# A nanobody against a Bacillales phage protein

A surface that mixes charged and hydrophobic groups poses a chemical problem: a binder must cover the nonpolar parts while compensating the charges for the water they lose. The target here, a phage protein from Bacillales, offered such a site on its helices and adjoining loops.

Target sequence: MAVAELIGGLLEGILMSFPSKKNRTINNKFRLLRKESWYKEKYSALIQMNHSVRGFVEQTEIENILKDPEATKKFQIEFEKVLKKEDL

Starting nanobody: QVQLVESGGGLVQAGGSLRLSCVVSGSPSNIYRMGWYRQAPGKQRELVAAITSSGRTRYVDSVKGRFTISKDNAKKTVYLQMNSLKPEDTADYFCNLLYYSGGLRLVWGQGTQVTVSS

The predicted pose of the binder on its target:
Amino acid sequence: MAVAELIGGLLEGILMSFPSKKNRTINNKFRLLRKESWYKEKYSALIQMNHSVRGFVEQTEIENILKDPEATKKFQIEFEKVLKKEDL
Amino acid sequence: QVQLVESGGGLVQAGGSLRLSCVVSGSPSNIYRMGWYRQAPGKQRELVAAITSSGRTRYVDSVKGRFTISKDNAKKTVYLQMNSLKPEDTADYFCNLLYYSGGLRLVWGQGTQVTVSS
């Protein structure tokens, strides 16, 4: 837990350098997710470096999904499946 | 590229009926939900009806018993049968599709206008 938070801080530092357009898009989607209490309180920033997690988030219409409560619940379910497949 | 095309809107008298169609083009797999939403001028877009891939339906209270959502999986089409139409049903009606393609995708159609005159 404390280690995961420290690693999360390091990951945010790396991602705040001059990233590609693709990385900026993904980082913005994670920023939107981190504003949600159900996300912020449950998930470590460490998962944001996993390539499958980043791919899933990149391909998800996060802003539109978060405006739709039923789509948000489906996102939570599918996100957990991605995490489980990646042993996170 | 996945696209949604609505049709079937128009002008109708109160108490009348319309059937909206939404055709899904492209080849989306893993469709989770198709739905109809509506937006009256100056109002937020609201859910009207939704149908899941398994056929489970949900309706906003104001349309229960009057509207029926259905789908034809072979034609990749969702329908909204609207009966006993009221002036307050007047709105732009939008189809949407929630599906998985590497992530969750939420696609909207361009809308079809329904106008119910008294």

Residues are numbered sequentially along each chain, without an antibody numbering scheme. All structures and binding outcomes were computed, and none was measured. Each mutant was compared with the parent sequence, meaning the best design up to that point.

## The CDR3 loop and neighbouring CDR1

For the nanobody replacement G103Y, the predicted binding outlook was negative. G103, in CDR3, had only grazed target F56, Q59 and T60, and the tyrosine mutant could not be placed reliably on the target. The loop may have needed glycine's small size or backbone freedom.

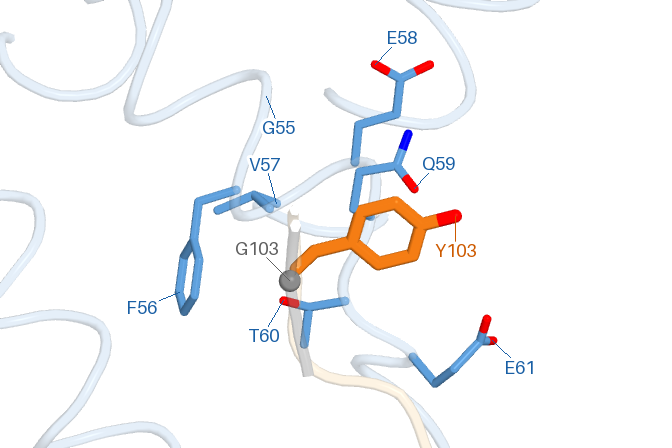
G103Y overlaid on the parent pose near target F56, Q59 and T60, with the old side chain gray, the new one orange and target residues blue. Only one of the repeated predictions is pictured each time, with dashes for its possible hydrogen bonds; the text follows the consensus of the predictions, so the two can differ.

The G103Q mutant, modelled with the target, also seemed a weaker binder. Glutamine is slimmer than tyrosine and more flexible, yet it gave no dependable complex either, suggesting that the difficulty went beyond aromatic bulk.

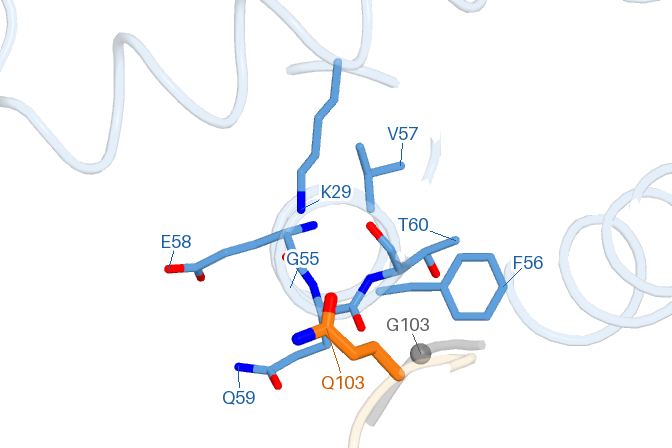
G103Q overlaid on the parent pose near target F56, Q59 and T60.

The predicted outcome for Y32R with L98F was a loss. In the parent, CDR1 Y32 lay against target K74 and hydrogen-bonded to E78, while CDR3 L98 touched target A71 and K74. The mutant's position was uncertain, and neither replacement could be blamed individually.

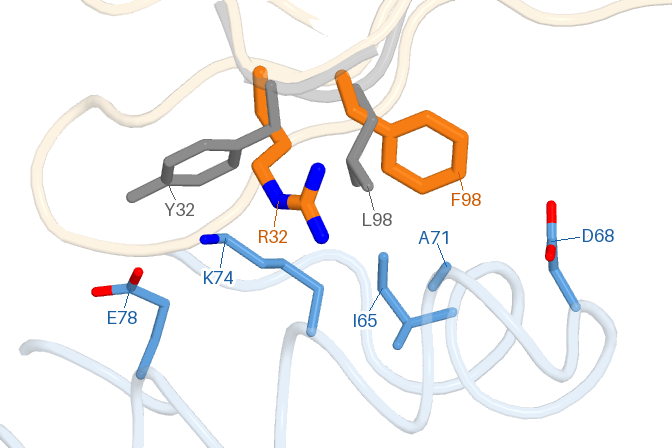
Y32R and L98F overlaid on the parent pose near target A71, K74 and E78.

The L106W mutant was predicted to bind less tightly than the parent. CDR3 L106 had rested against target N64, whereas tryptophan yielded no convincing arrangement. Its broad, rigid indole may have been too large there.

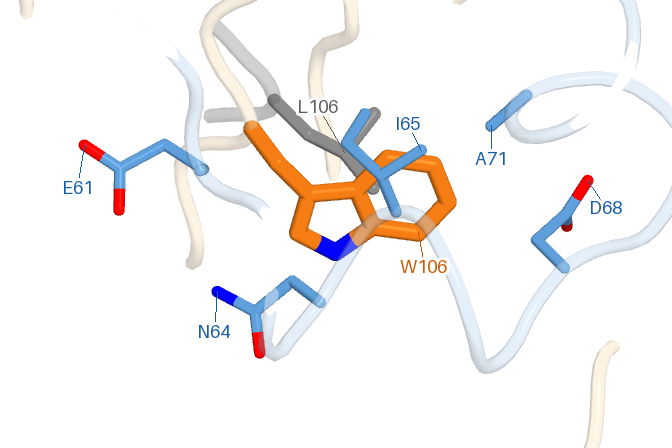
L106W with target N64, I65 and D68.

For L98F with L104Y, the computed outlook was unfavorable. CDR3 L104 had nestled against target I65, K74 and F75, its backbone hydrogen-bonding to T60 and the backbone of E61. No trustworthy complex emerged. Burying a tyrosine hydroxyl could have been costly, but the accompanying replacement near target A71 left the cause unresolved.

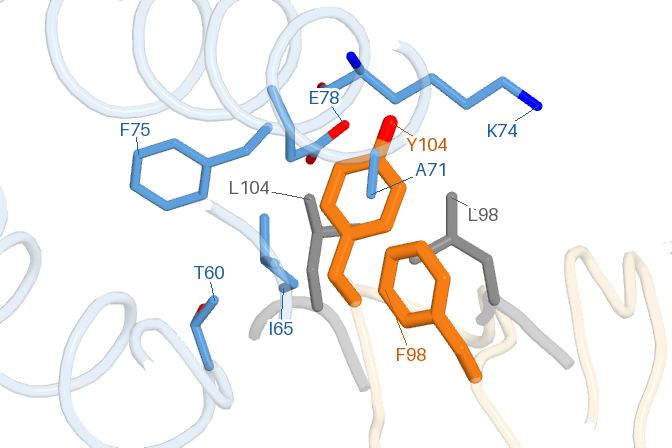
L104Y and L98F with target I65, A71, K74 and F75.

In the model, R105G appeared a much stronger binder, and it became the parent. CDR3 R105 had hydrogen-bonded to target Q59, including its backbone; glycine merely brushed E61. However, neighbouring nanobody L106 gained a backbone hydrogen bond to target N64. Removing the long side chain plausibly let the loop settle better, outweighing the lost bonds.

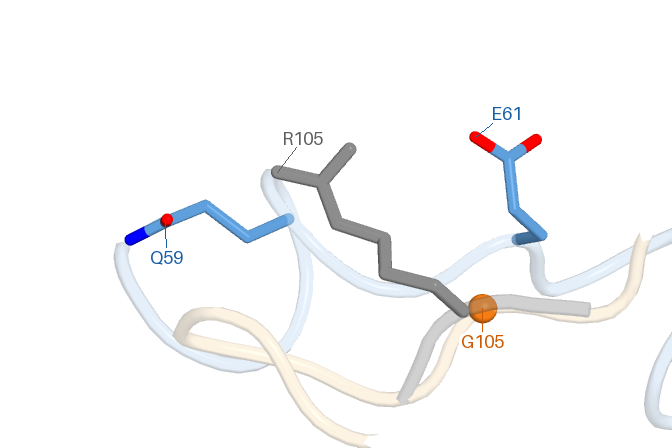
R105G with target Q59 and E61.

## The helical face around target K74

The computed outcome for L98F with Y100K was a gain, and both replacements were carried forward. F98 kept leucine's contacts with target A71 and K74 and also reached I65. At CDR3 position 100, contact with target F56 gave way to a salt bridge with E78, while nanobody Y32 lost its hydrogen bond to that glutamate. Nanobody G103 gained a backbone hydrogen bond to target Q59, and L106 reached target D68.

Wider hydrophobic coverage and charge pairing were both plausible contributors, but could not be separated. L98F had appeared in the earlier unfavorable pairs, so its partners or the changed parent probably mattered.

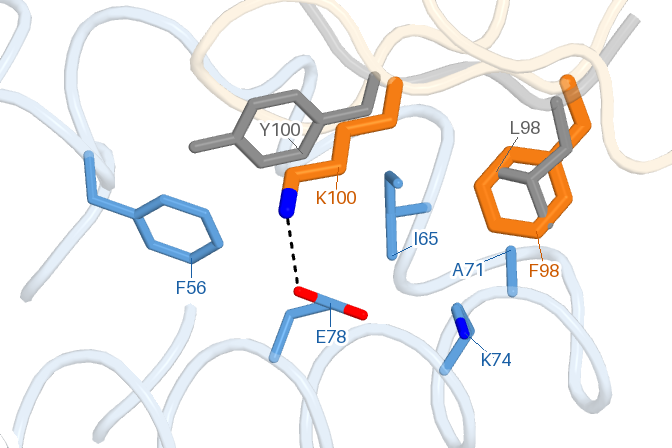
L98F and Y100K with target F56, I65, A71, K74 and E78.

The Y32S mutant was expected to bind far less tightly than this parent. Y32 still lay against target K74, and serine left no reliably placed complex. A ring can cover the hydrocarbon stem of lysine, which the short serine probably could not do.

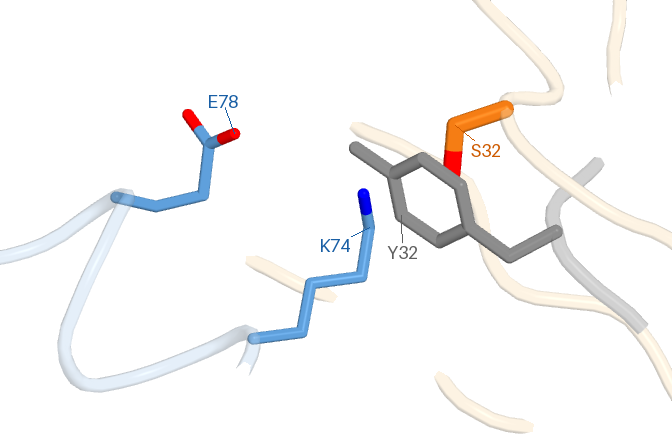
Y32S with target K74 and E78.

For L104F, the predicted outlook was neutral, and leucine stayed. Phenylalanine preserved the backbone bonds to target T60 and E61 and the contacts with K74, F75 and E78, adding F56 and I65. Nanobody K100 also settled against target E78. The extra contacts brought no clear advantage, perhaps because leucine already filled the space adequately.

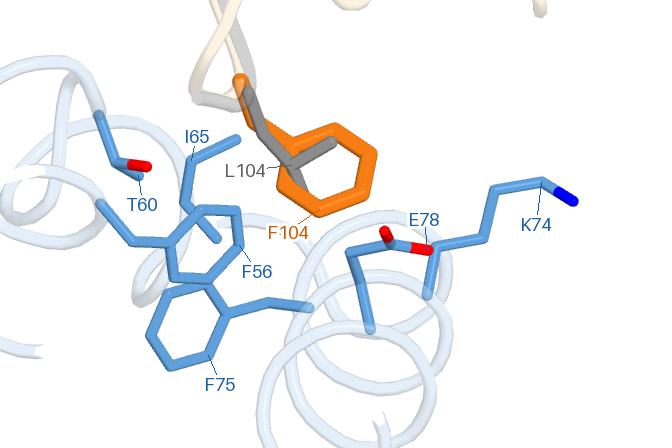
L104F with target F56, T60, I65, K74, F75 and E78.

Modelled in the complex, F98A seemed a much weaker binder. The ring had spanned target I65, A71 and K74, whereas alanine made no lasting contact, and nanobody G103 lost its bond to target Q59. Framework Y37 gained a hydrogen bond to target D68 and nanobody W108 met target N64, but these did not compensate. Position 98 apparently needed hydrophobic bulk.

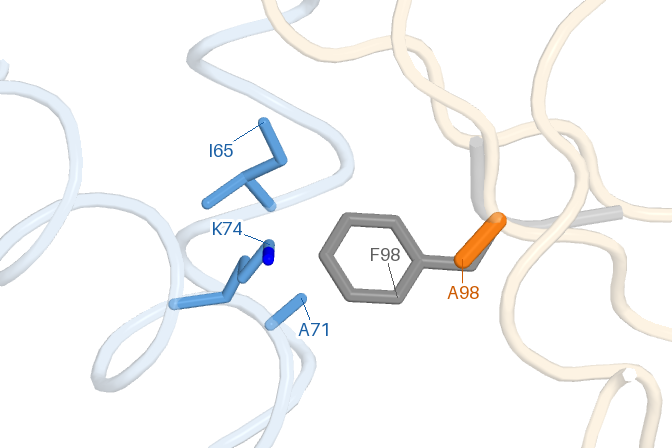
F98A with target I65, A71 and K74.

The predicted outcome for L104M was a wash, so the parent was unchanged. Methionine retained leucine's backbone bonds and its contacts with target K74, F75 and E78, and additionally touched F56. This position seemed to accept several nonpolar shapes, as fits a residue that bonded through its backbone.

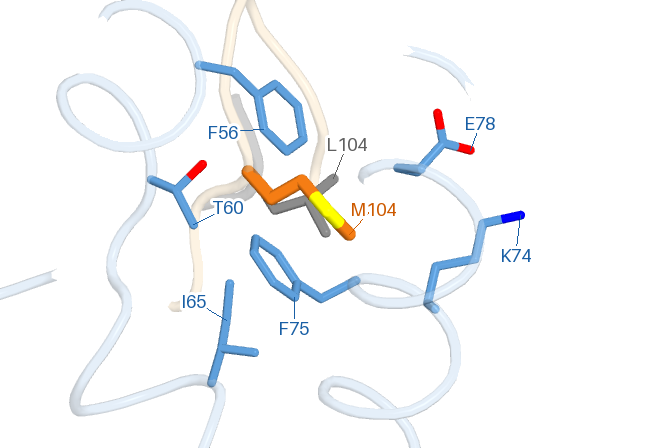
L104M with target F56, T60, K74, F75 and E78.

## The polar parts of the site

The G103N mutant was predicted to bind much less tightly than the parent. Glycine's backbone had bonded to target Q59, and with asparagine no credible complex was found. Asparagine often adopts backbone angles typical of glycine, so this result, alongside tyrosine and glutamine, suggested little room for a side chain.

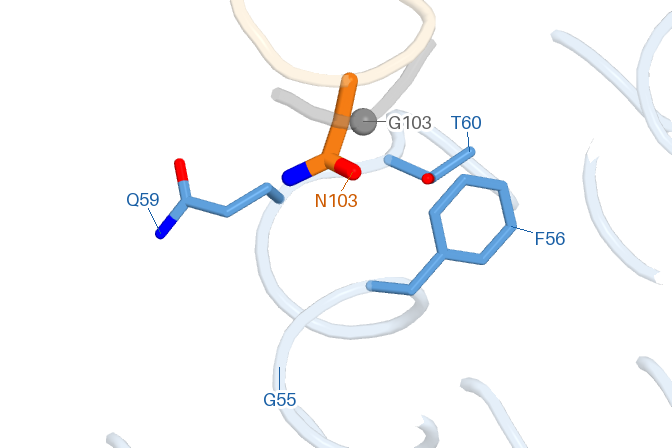
G103N with target F56, Q59 and T60.

For T52Y, the modelled outlook was positive, and the replacement joined the parent. CDR2 T52 had made no persistent contact with the target. Tyrosine lay against target E70 and hydrogen-bonded to it. Its length probably closed the gap, bringing both a ring and a hydrogen-bond donor to the glutamate.

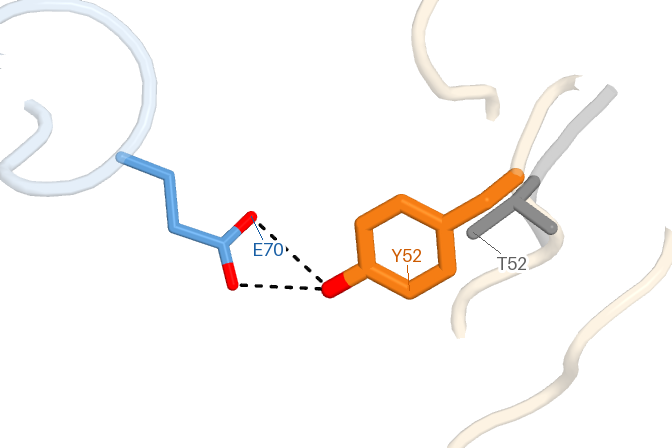
T52Y with target E70.

The R33K mutant appeared far weaker as a binder in the model. Like arginine, lysine at this CDR1 position formed salt bridges with target D68 and E70. Elsewhere, nanobody R58 lost its salt bridge to target E70, and G103 its bond to target Q59. Arginine's flat guanidinium group may have held a geometry that charge alone could not.

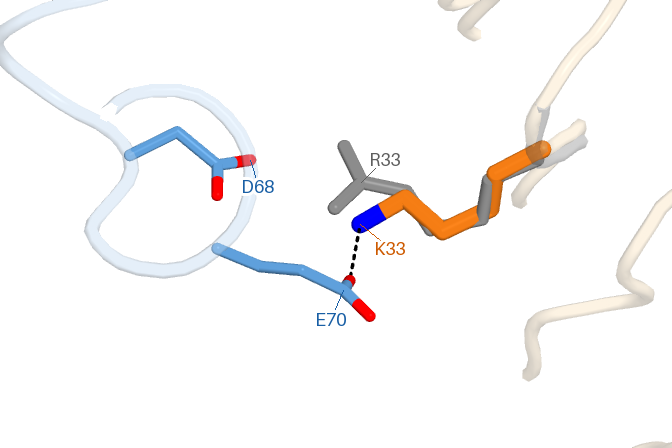
R33K with target D68 and E70.

The computed outcome for R58K with L106F was a loss. In CDR2, the R58 salt bridge to target E70 dwindled to a glancing lysine contact. F106 kept leucine's backbone bond to target N64 and its contacts with N64, I65 and D68, adding A71. Nanobody Y37 bonded to target D68, and L104 touched target I65. The lost salt bridge was a plausible cause, though neither replacement was tested alone.

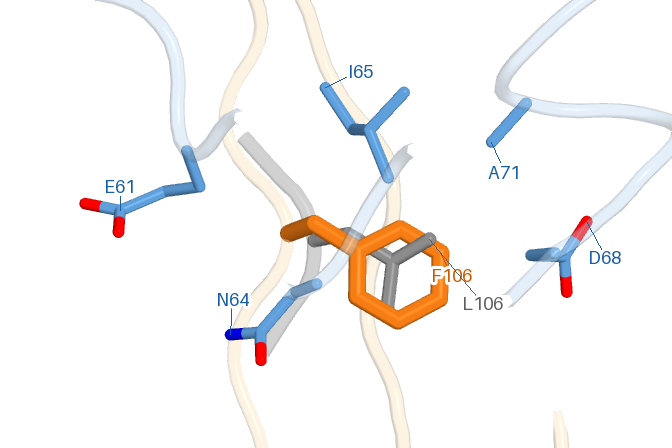
L106F with target N64, I65, D68 and A71.

## The rings beside target K74

The mutant combining Y32F and F98K was predicted to bind far less tightly. Both original rings had lain against target K74, with F98 also covering I65 and A71, and the mutant had no dependable placement. Lysine would bring positive charge to a hydrophobic patch beside another lysine, a likely penalty, but the loss of the Y32 hydroxyl could also have mattered.

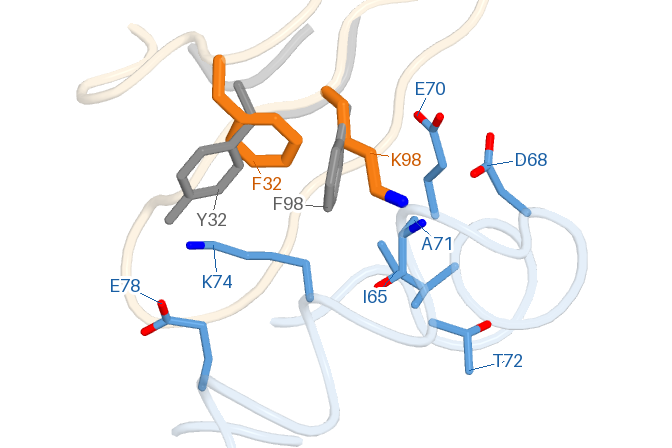
F98K and Y32F overlaid on the parent pose near target I65, A71, K74 and E78.

## The interface as a whole

The best design carried T52Y, L98F, Y100K and R105G. It was predicted to bind far better than the starting nanobody, and its interface was modelled with confidence.

Final nanobody: QVQLVESGGGLVQAGGSLRLSCVVSGSPSNIYRMGWYRQAPGKQRELVAAIYSSGRTRYVDSVKGRFTISKDNAKKTVYLQMNSLKPEDTADYFCNLFYKSGGLGLVWGQGTQVTVSS

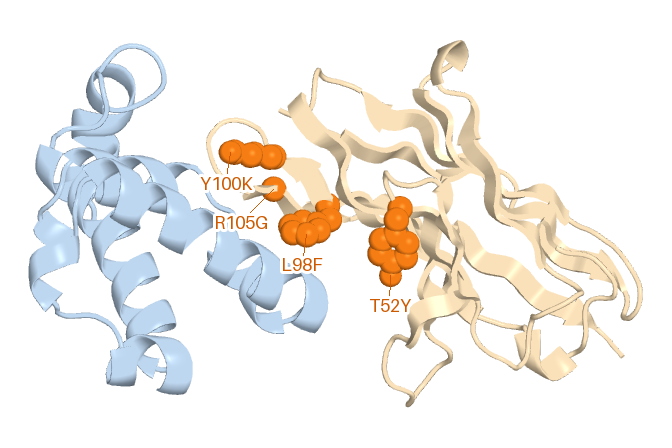
The final complex, with the target pale blue, the nanobody pale orange and side chains that differ from the start as orange spheres.

The predictions favored hydrophobic cover for target I65, A71, K74 and F75. The nanobody supplied it with phenylalanine at 98, tyrosine at 32 and a nonpolar residue at 104, where leucine, phenylalanine and methionine fared alike. Around this patch, they favored cations and hydrogen-bond donors facing the acids: nanobody R33 at target D68 and E70, Y52 and R58 at E70, and K100 at E78, although the evidence for R58 and K100 came from paired replacements.

Along target Q59 to N64, the models favored backbone hydrogen bonds from CDR3, with glycine at nanobody positions 103 and 105 and leucine at 106. They argued against adding a side chain at 103, shrinking 32 or 98 to a small residue, placing tryptophan at 106, or treating lysine as equivalent to arginine at 33.